The target is a MazG nucleotide pyrophosphohydrolase domain-containing protein.

Target sequence: MSLADKMAEATYGAMELIVDELQAAEEKHPGWPSDPIHGTAIMVEEAGKATQAAIDCIYSDGDVERLRRMLARTGAMAVRALVNLEPAEQADNN

Starting antibody Fv, numbered sequentially along each chain: VH: QVQLQQSGAELVKPGASVKLSCTPSGFSFKALSIQWVKQRPEQGLEWIGRIIVSLGNTKYDPKFQGKATITADTSSNTAYLQLSSLTSEDTAVYYCASPDPLKLVVQGFAYWGQGTTVTVSS VL: DIEMTQSPSSLGVSVGEKVTMSCKSSQNLLLNVLKQNLLAWYQQKPGQSPKLLIYWASNRHSGVPDRFTGTGSGTDFTLTISSVKAEDLAVYYCQQYRKKPFTFGAGTKLELK

Structure prediction before any mutation:
């Protein structure tokens, strides 16, 4: 089994969840802020929800599927932030 | 190459349930996302839902909520579609399908099973 | 749900003809982060399963002959067969996978005159 095959086996499920949340996020909020502090804060908000979901799984009757969804949403916002990060010479176009 | 082998034809009565199987080969089962698609002559192709096998995570078209249940059994490397409370509207060919697991981004359904015909008759 | 409208419903052709068929979606299929339209084309011959021809609106799947070309963006898409062969006689479906539930067009049937 090639390295590419092993990588696909290990990561495909997680990447599909991230892509699912990315598609949903673009439908709900098609735009992305040009301010990198604002963009990063969006991801941090989702990470906070993921942390709360993890706490709920440990200390309450938390749903592991919610934790998976919040983690995937955090990953999706990181991807959006990276793709939309503008070069410095284009930052004043905002 | 991924191959998807589906279970044989079903003749069932209204009100019953049926469980269809899809057994992939040629790639790790846990690396697959198994999609289910219904085909009727007048209605064309309808996506039912999918399961991400490694995670047991499912998504359904709301039209099939309560009708369809998608599961996967990693001990037998088999995905299942269960259809409940069968009516004549459930008479169709049911396909399992999969995106190419070697791609990190969804590129449509590269692999399809041969289809299972379900006939609901009194 | 995103509605997919295919036209025509059927086409009569002779071997060697160039044919085009249309697929229109009720919503934009572009995913901005990928800069790709999440639109696929499938071929289904009688008694067979669908076969993937085109993904991302314009990319040929492995093994698909060069005579099949997908074009279009946003909501308007076209499949072109530059010179039809007898083996191309089938029903052609478009599918969006931009938004769940994934949806298919009703199909365009390609028939020999």
């Amino acid at each position: 089994m090639s390295l590419a095959d092993k990588m696909a086996e290990a990561t495909y499920g997680a990447m599909e969840l991230i892509v699912d949340e990315l598609q949903a996020a673009e439908e709900k909020h098609p735009g992305w802020p040009s301010d990198p502090i604002h963009g990063t804060a969006i991801m941090v908000e989702e990470a906070g929800k993921a942390t709360q979901a993890a706490i709920d799984c440990i200390y309450s009757d938390g749903d592991v599927e919610r934790l998976r969804r919040m983690l995937a949403r955090t990953g999706a916002m990181a991807v959006r932030a990276l793709v939309n990060l503008e070069p410095a010479e284009q930052a004043d176009n905002n | 190459q991924v191959q998807l082998q589906q279970s044989g034809a079903e003749l069932v009565k209204p009100g019953a349930s049926v469980k269809l199987s899809c057994t992939p080969s040629g790639f790790s089962f846990k690396a697959l996302s198994i999609q289910w698609v219904k085909q009727r002559p007048e209605q064309g192709l309808e996506w039912i839902g999918r399961i991400i096998v490694s995670l047991g995570n499912t998504k359904y078209d709301p039209k099939f909520q309560g009708k369809a249940t998608i599961t996967a059994d990693t001990s037998s490397n088999t995905a299942y579609l269960q259809l409940s409370s069968l009516t004549s509207e459930d008479t169709a060919v049911y396909y399992c399908a999969s995106p190419d697991p070697l791609k990190l981004v969804v590129q449509g359904f590269a692999y399809w099973g041969q289809g299972t015909t379900v006939t609901v008759s009194s | 749900d995103i509605e997919m409208t295919q036209s025509p419903s059927s086409l009569g052709v002779s071997v060697g003809e160039k044919v085009t068929m249309s697929c229109k979606s009720s919503q934009n299929l572009l995913l901005n982060v990928l800069k790709q339209n999440l639109l696929a084309w499938y071929q289904q011959k009688p008694g067979q399963s669908p076969k993937l021809l085109i993904y991302w609106a314009s990319n040929r799947h492995s093994g698909v002959p060069d005579r099949f070309t997908g074009t279009g963006s946003g909501t308007d898409f076209t499949l072109t067969i530059s010179s039809v062969k007898a083996e191309d006689l089938a029903v052609y479906y478009c599918q969006q996978y931009r938004k769940k539930p994934f949806t298919f067009g009703a199909g365009t049937k390609l028939e020999l005159k």

All structures and effects on binding are a prediction model's presumably reasonable guesses, not measurements.

## Variant 1

The starting design is the first template. What happens when VH A31M/I52W enlarges side chains in CDR-H1 and CDR-H2?

Predicted affinity falls sharply, and the template stays. VH A31 rests against target E9, and VH I52 against target G13, E16 and L17. The variant cannot be placed reliably on the target. Crowding is plausible, but either change could be responsible.

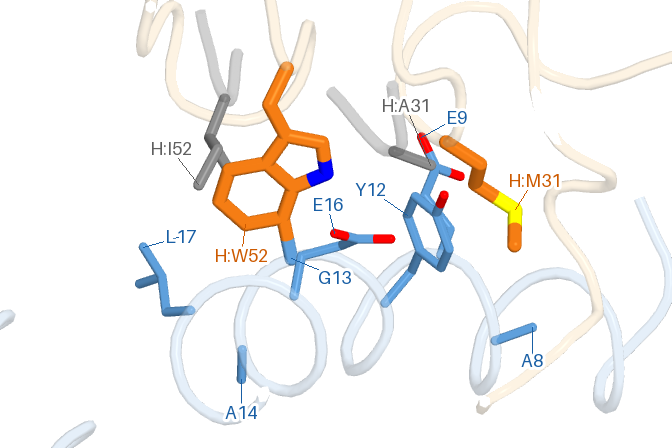
VH A31M/I52W, with old side chains in gray, new ones in orange and target residues, including E9, G13, E16 and L17, in blue. Here and below, any dashes link polar atoms that lie close in one sampled model; the text goes by what most predictions agree on, which may be fewer bonds.

## Variant 2

VH K30L and VL R98Y remove two positive charges. How does the complex respond?

The pair is predicted to stabilize the complex, and this variant becomes the template. In CDR-H1, leucine meets target E9, where lysine had no lasting contact. In CDR-L3, tyrosine lies against target Q23, replacing arginine's hydrogen bonds. Added packing may explain the gain, though neither change is tested alone.

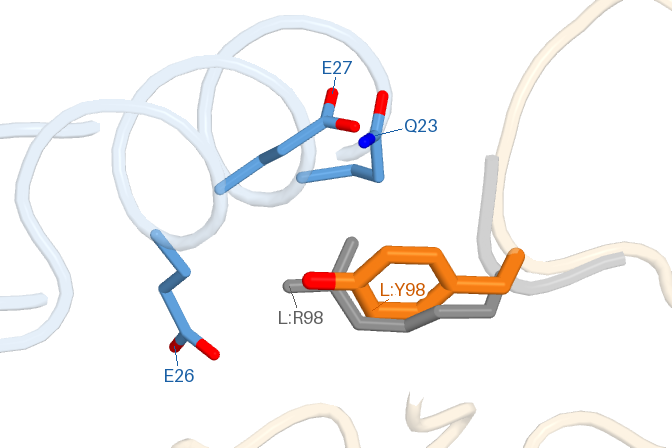
VL R98Y beside target Q23, E26 and E27.

## Variant 3

What does VH L102V/L104Y do in CDR-H3?

It is computed to be unfavorable and is dropped. The shorter valine loses leucine's contact with target A4. Tyrosine at VH 104 gives up target Y12 for T11 and M15, hydrogen-bonding to T11. These new contacts apparently do not repay the losses.

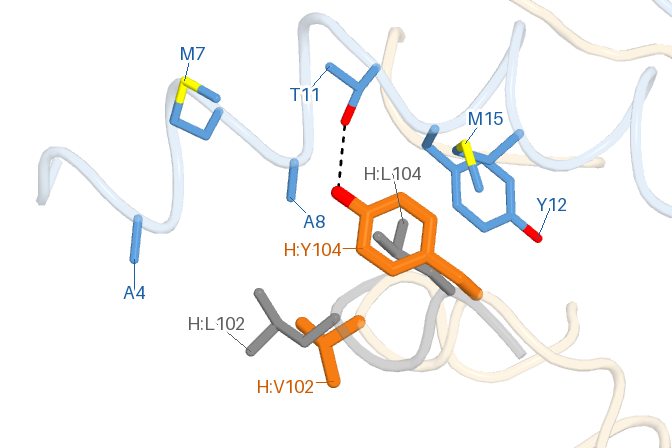
VH L102V/L104Y near target A4, T11, Y12 and M15.

## Variant 4

VL L31M/Y98R puts methionine in CDR-L1 and restores arginine in CDR-L3. Which way does predicted affinity move?

Predicted affinity falls, so the template stands. VL 31 shifts from target Q23 and E26 to L22 and Q23, while arginine trades tyrosine's packing for hydrogen bonds to Q23. Ordering a flexible methionine may carry a cost, but the two effects cannot be separated here.

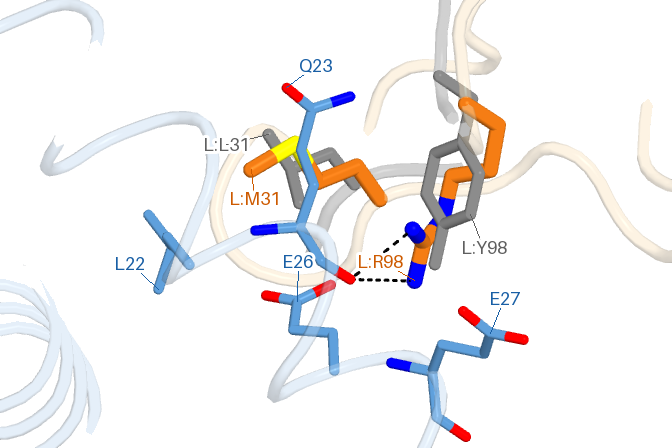
VL L31M/Y98R with target L22, Q23, E26 and E27.

## Variant 5

What follows from VH V105P in CDR-H3 together with VL L34F in CDR-L1?

Predicted affinity rises, and both changes enter the template. Neither old side chain touched the target consistently. Proline now nestles among target Y12, M15, E16 and V19, and phenylalanine reaches target V19 and L22. VH V106 also gains contact with target V19. The likely benefit is burial of a largely nonpolar helical surface, perhaps helped by proline stiffening the loop.

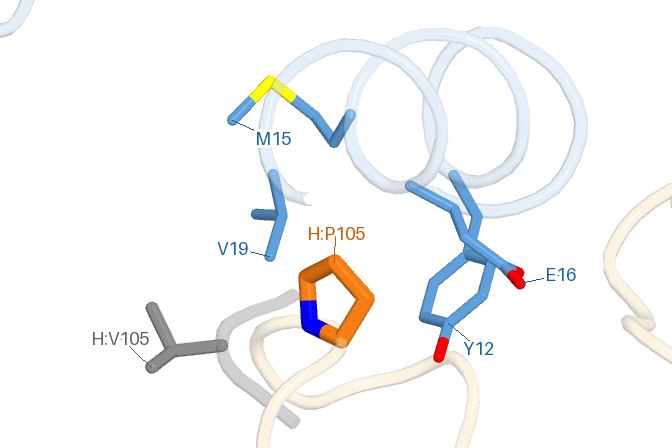
VH V105P among target Y12, M15, E16 and V19.

## Variant 6

How does the design fare with VH S28G and VL K100L?

These changes are predicted to diminish binding greatly and are discarded. In CDR-H1, glycine lacks the hydroxyl that hydrogen-bonded to target E9 and only grazes that residue. In CDR-L3, leucine loses lysine's salt bridge to target D20 and finds no steady replacement. Two carboxylates each lose a partner, which probably explains the drop.

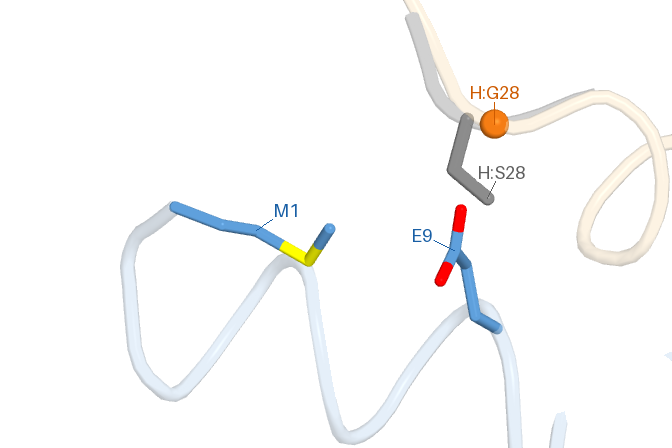
VH S28G near target M1 and E9.

## Variant 7

Is VH R50V with VL L31F favorable or unfavorable?

The combination is computed to be unfavorable, leaving the template unchanged. VH R50 in CDR-H2 forms salt bridges with target E16 and D20, which a short, neutral valine cannot do. Phenylalanine adds target L22 to leucine's contacts with Q23 and E26, but nearby VL F34 loses target V19 and L22. Both lost charge pairing and competition between the rings could contribute.

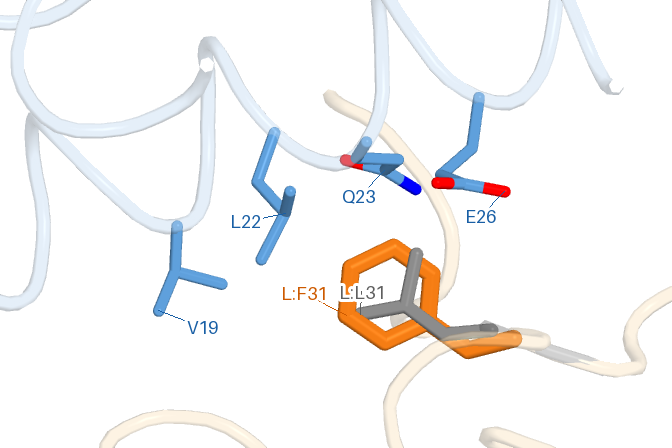
VL L31F alongside target V19, L22, Q23 and E26.

## Variant 8

VH R50K keeps a positive charge, and VL Y98W keeps an aromatic side chain. What is their effect?

Predicted affinity holds about level, and the template is retained. Lysine preserves the salt bridges to target E16 and D20, suggesting that charge matters more here than arginine's shape. Tryptophan moves its packing from target Q23 to E27 and hydrogen-bonds to Q23 through its backbone. Gains and losses elsewhere seem to cancel.

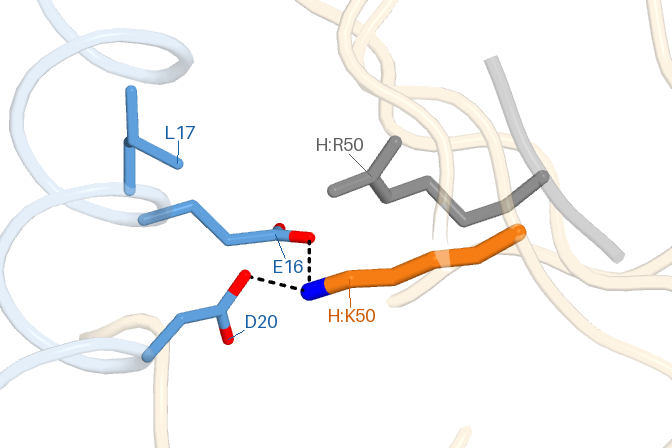
VH R50K with target E16, L17 and D20.

## Variant 9

What comes of VH S33H/L55K, in CDR-H1 and CDR-H2?

The pair is predicted to destabilize the complex severely and is set aside. In the template, VH S33 hydrogen-bonds to target E16, and VH L55 covers target G13 and L17. No trustworthy binding arrangement emerges for the variant, so its contacts are unknown. Histidine's ring may fit poorly, or lysine may bring charge onto a nonpolar patch.

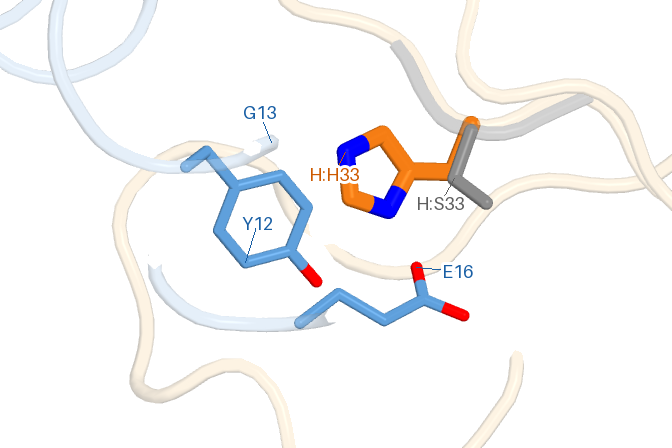
VH S33H beside target Y12, G13 and E16.

## Variant 10

VH S28R/A31L lengthens two CDR-H1 side chains. What is the result?

Predicted affinity falls steeply, and neither change is kept. Despite its complementary charge, arginine only brushes target E9, where serine made a hydrogen bond. Leucine keeps alanine's contact with target E9 but not A8, while VH L30 and VH L102 lose their packing. This end of the interface seems to need small residues at VH 28 and 31 to sit close.

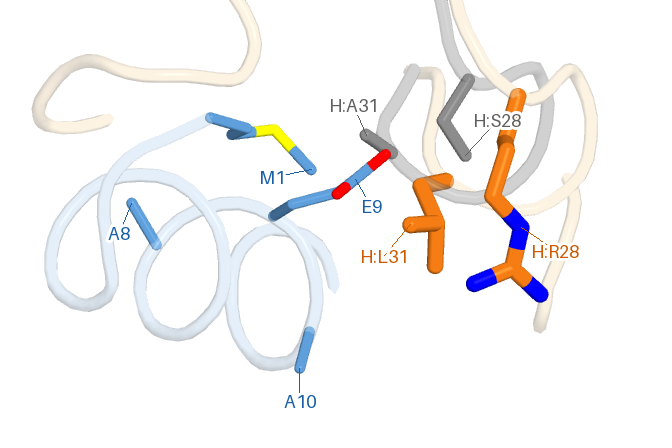
VH S28R/A31L near target M1, A8, E9 and A10.

## Variant 11

How does VH N57Q/P105S, in CDR-H2 and CDR-H3, compare with the template?

It is computed to be strongly unfavorable and goes no further. The longer glutamine loses asparagine's hydrogen bond to target E65. Serine exchanges proline's broad packing for hydrogen bonds to target E16, which in turn loses its links to VH S33 and VH R50. The new polar contacts may simply displace existing ones while leaving nonpolar surface less well covered.

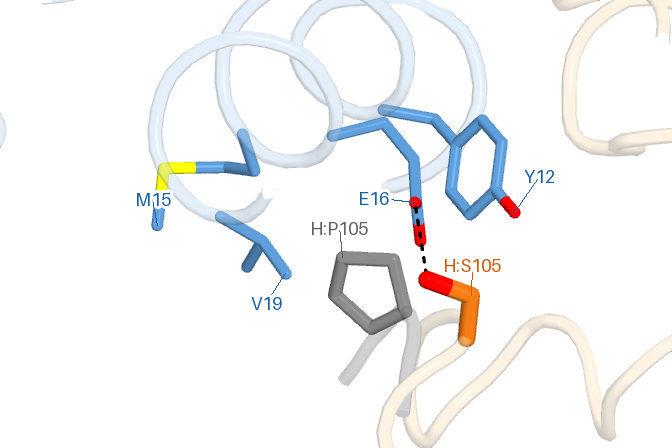
VH P105S with target Y12, M15, E16 and V19.

## Variant 12

VL F34Y/K99E adds a hydroxyl and reverses a charge. What does that do?

It is predicted to diminish binding, so the template remains. Tyrosine keeps phenylalanine's contact with target L22 but loses V19. In CDR-L3, lysine's salt bridge to target E27 gives way to two negative charges close together. Repulsion is a likely cost, alongside the reduced packing.

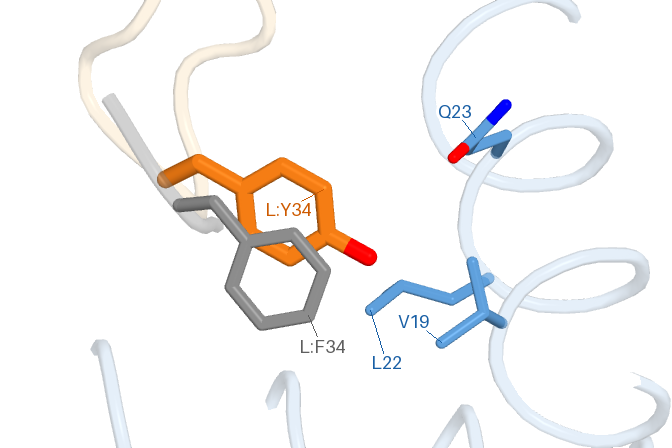
VL F34Y next to target V19, L22 and Q23.

## Variant 13

What happens with VH P105I and VL V33K?

Predicted affinity falls a long way, and both changes are dropped. In the template, proline covers the patch around target Y12 and M15, while VL V33 in CDR-L1 touches target L22 and V83. The variant's placement is too uncertain to assign contacts. Isoleucine may reshape CDR-H3, and lysine may suit valine's nonpolar surroundings poorly.

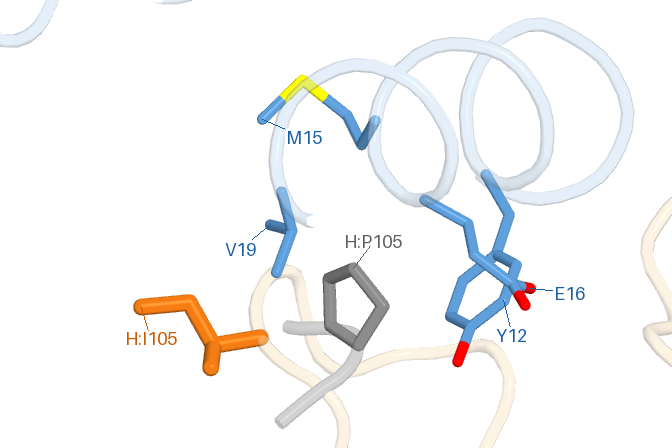
VH P105I, overlaid on the template's pose, with target Y12, M15, E16 and V19.

## Variant 14

VH P99I/P105L replaces two CDR-H3 prolines. Does it stabilize or destabilize the complex?

It is predicted to destabilize the complex greatly and is not adopted. Either residue at VH 99 makes only glancing contact with target Y12. Leucine at VH 105 retains target V19 but loses Y12, M15 and E16, while VH V106 and VL F34 lose target V19. Hydrophobicity alone appears insufficient, and the prolines may hold the loop in a matching shape.

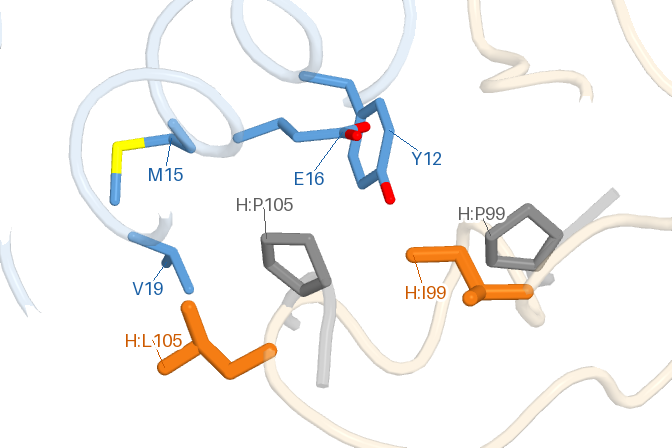
VH P99I/P105L near target Y12, M15, E16 and V19.

## Variant 15

What is the effect of VL Y97L/Y98R, which replaces adjacent CDR-L3 tyrosines?

It is predicted to boost binding, and this variant becomes the template. VL 97, previously without steady contact, makes a backbone hydrogen bond to target Q23, and arginine swaps packing for hydrogen bonds to the same residue. VL N32 gains a hydrogen bond to target E26, though VL F34 loses target L22.

VL Y98R also appears in the unfavorable fourth variant, so arginine cannot simply take the credit. Leucine may help the loops settle differently.

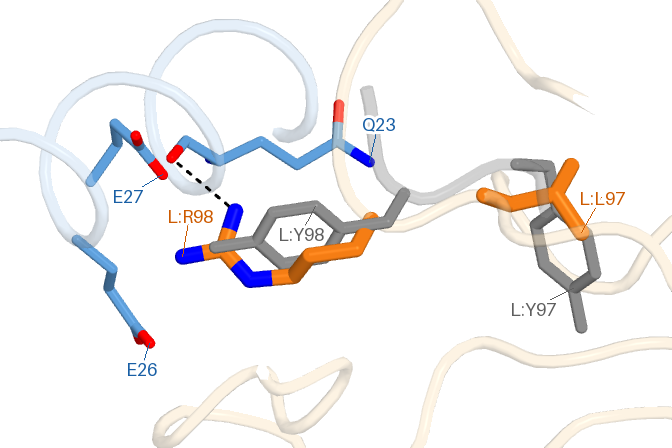
VL Y97L/Y98R beside target Q23, E26 and E27.

## Variant 16

How does the complex respond to VH S33I with VL F102Y?

Predicted affinity is essentially unchanged, and the template stays. Isoleucine replaces serine's hydrogen bond to target E16 with packing against Y12 and E16. In CDR-L3, tyrosine hydrogen-bonds to target Q23, which phenylalanine scarcely reached. Losses elsewhere, including VH P105's contact with target V19, may offset these gains.

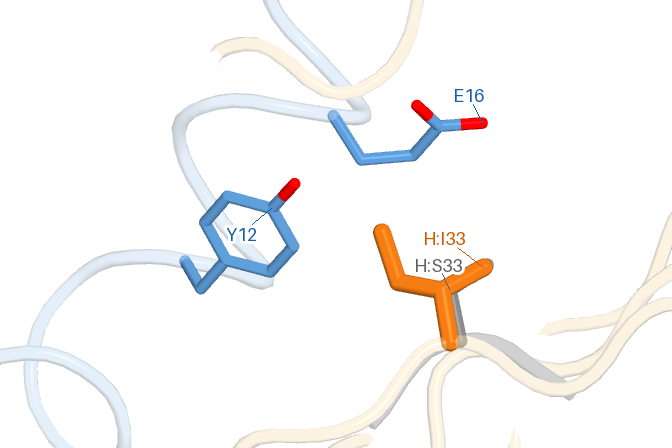
VH S33I with target Y12 and E16.

## The final design

The best design overall is variant 15, carrying VH K30L/V105P and VL L34F/Y97L, with VL 98 back at its original arginine. Its predicted affinity is far above that of the start, and its interface is modelled with confidence.

Final sequence: VH: QVQLQQSGAELVKPGASVKLSCTPSGFSFLALSIQWVKQRPEQGLEWIGRIIVSLGNTKYDPKFQGKATITADTSSNTAYLQLSSLTSEDTAVYYCASPDPLKLPVQGFAYWGQGTTVTVSS VL: DIEMTQSPSSLGVSVGEKVTMSCKSSQNLLLNVFKQNLLAWYQQKPGQSPKLLIYWASNRHSGVPDRFTGTGSGTDFTLTISSVKAEDLAVYYCQQLRKKPFTFGAGTKLELK

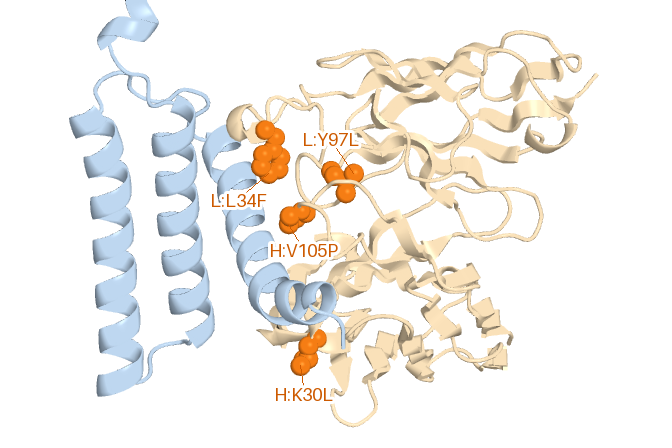
The whole final complex, with the target in pale blue, the binder in pale orange and side chains that differ from the start as orange spheres.

## What this target wants

The predictions favor nonpolar cover along the target's helical face: VH P105 over target Y12, M15 and V19, VL F34 and V33 toward target V19 and L22, and VH I52 and L55 over target G13 and L17. Near target E9, they favor small VH S28 and A31 beside VH L30.

They also favor partners for the target's polar residues: arginine or lysine at VH 50 for target E16 and D20, lysines at VL 99 and 100 for target E27 and D20, and VH N57 for target E65. VL L97 and R98 hydrogen-bond to target Q23, and VL N32 to target E26.

Because the changes come in pairs, these individual preferences are inferences. The predictions argue against removing or reversing salt-bridge charges, enlarging VH 28, 31 or 52, putting lysine at VH 55 or VL 33, and replacing VH P105, even with another hydrophobic residue.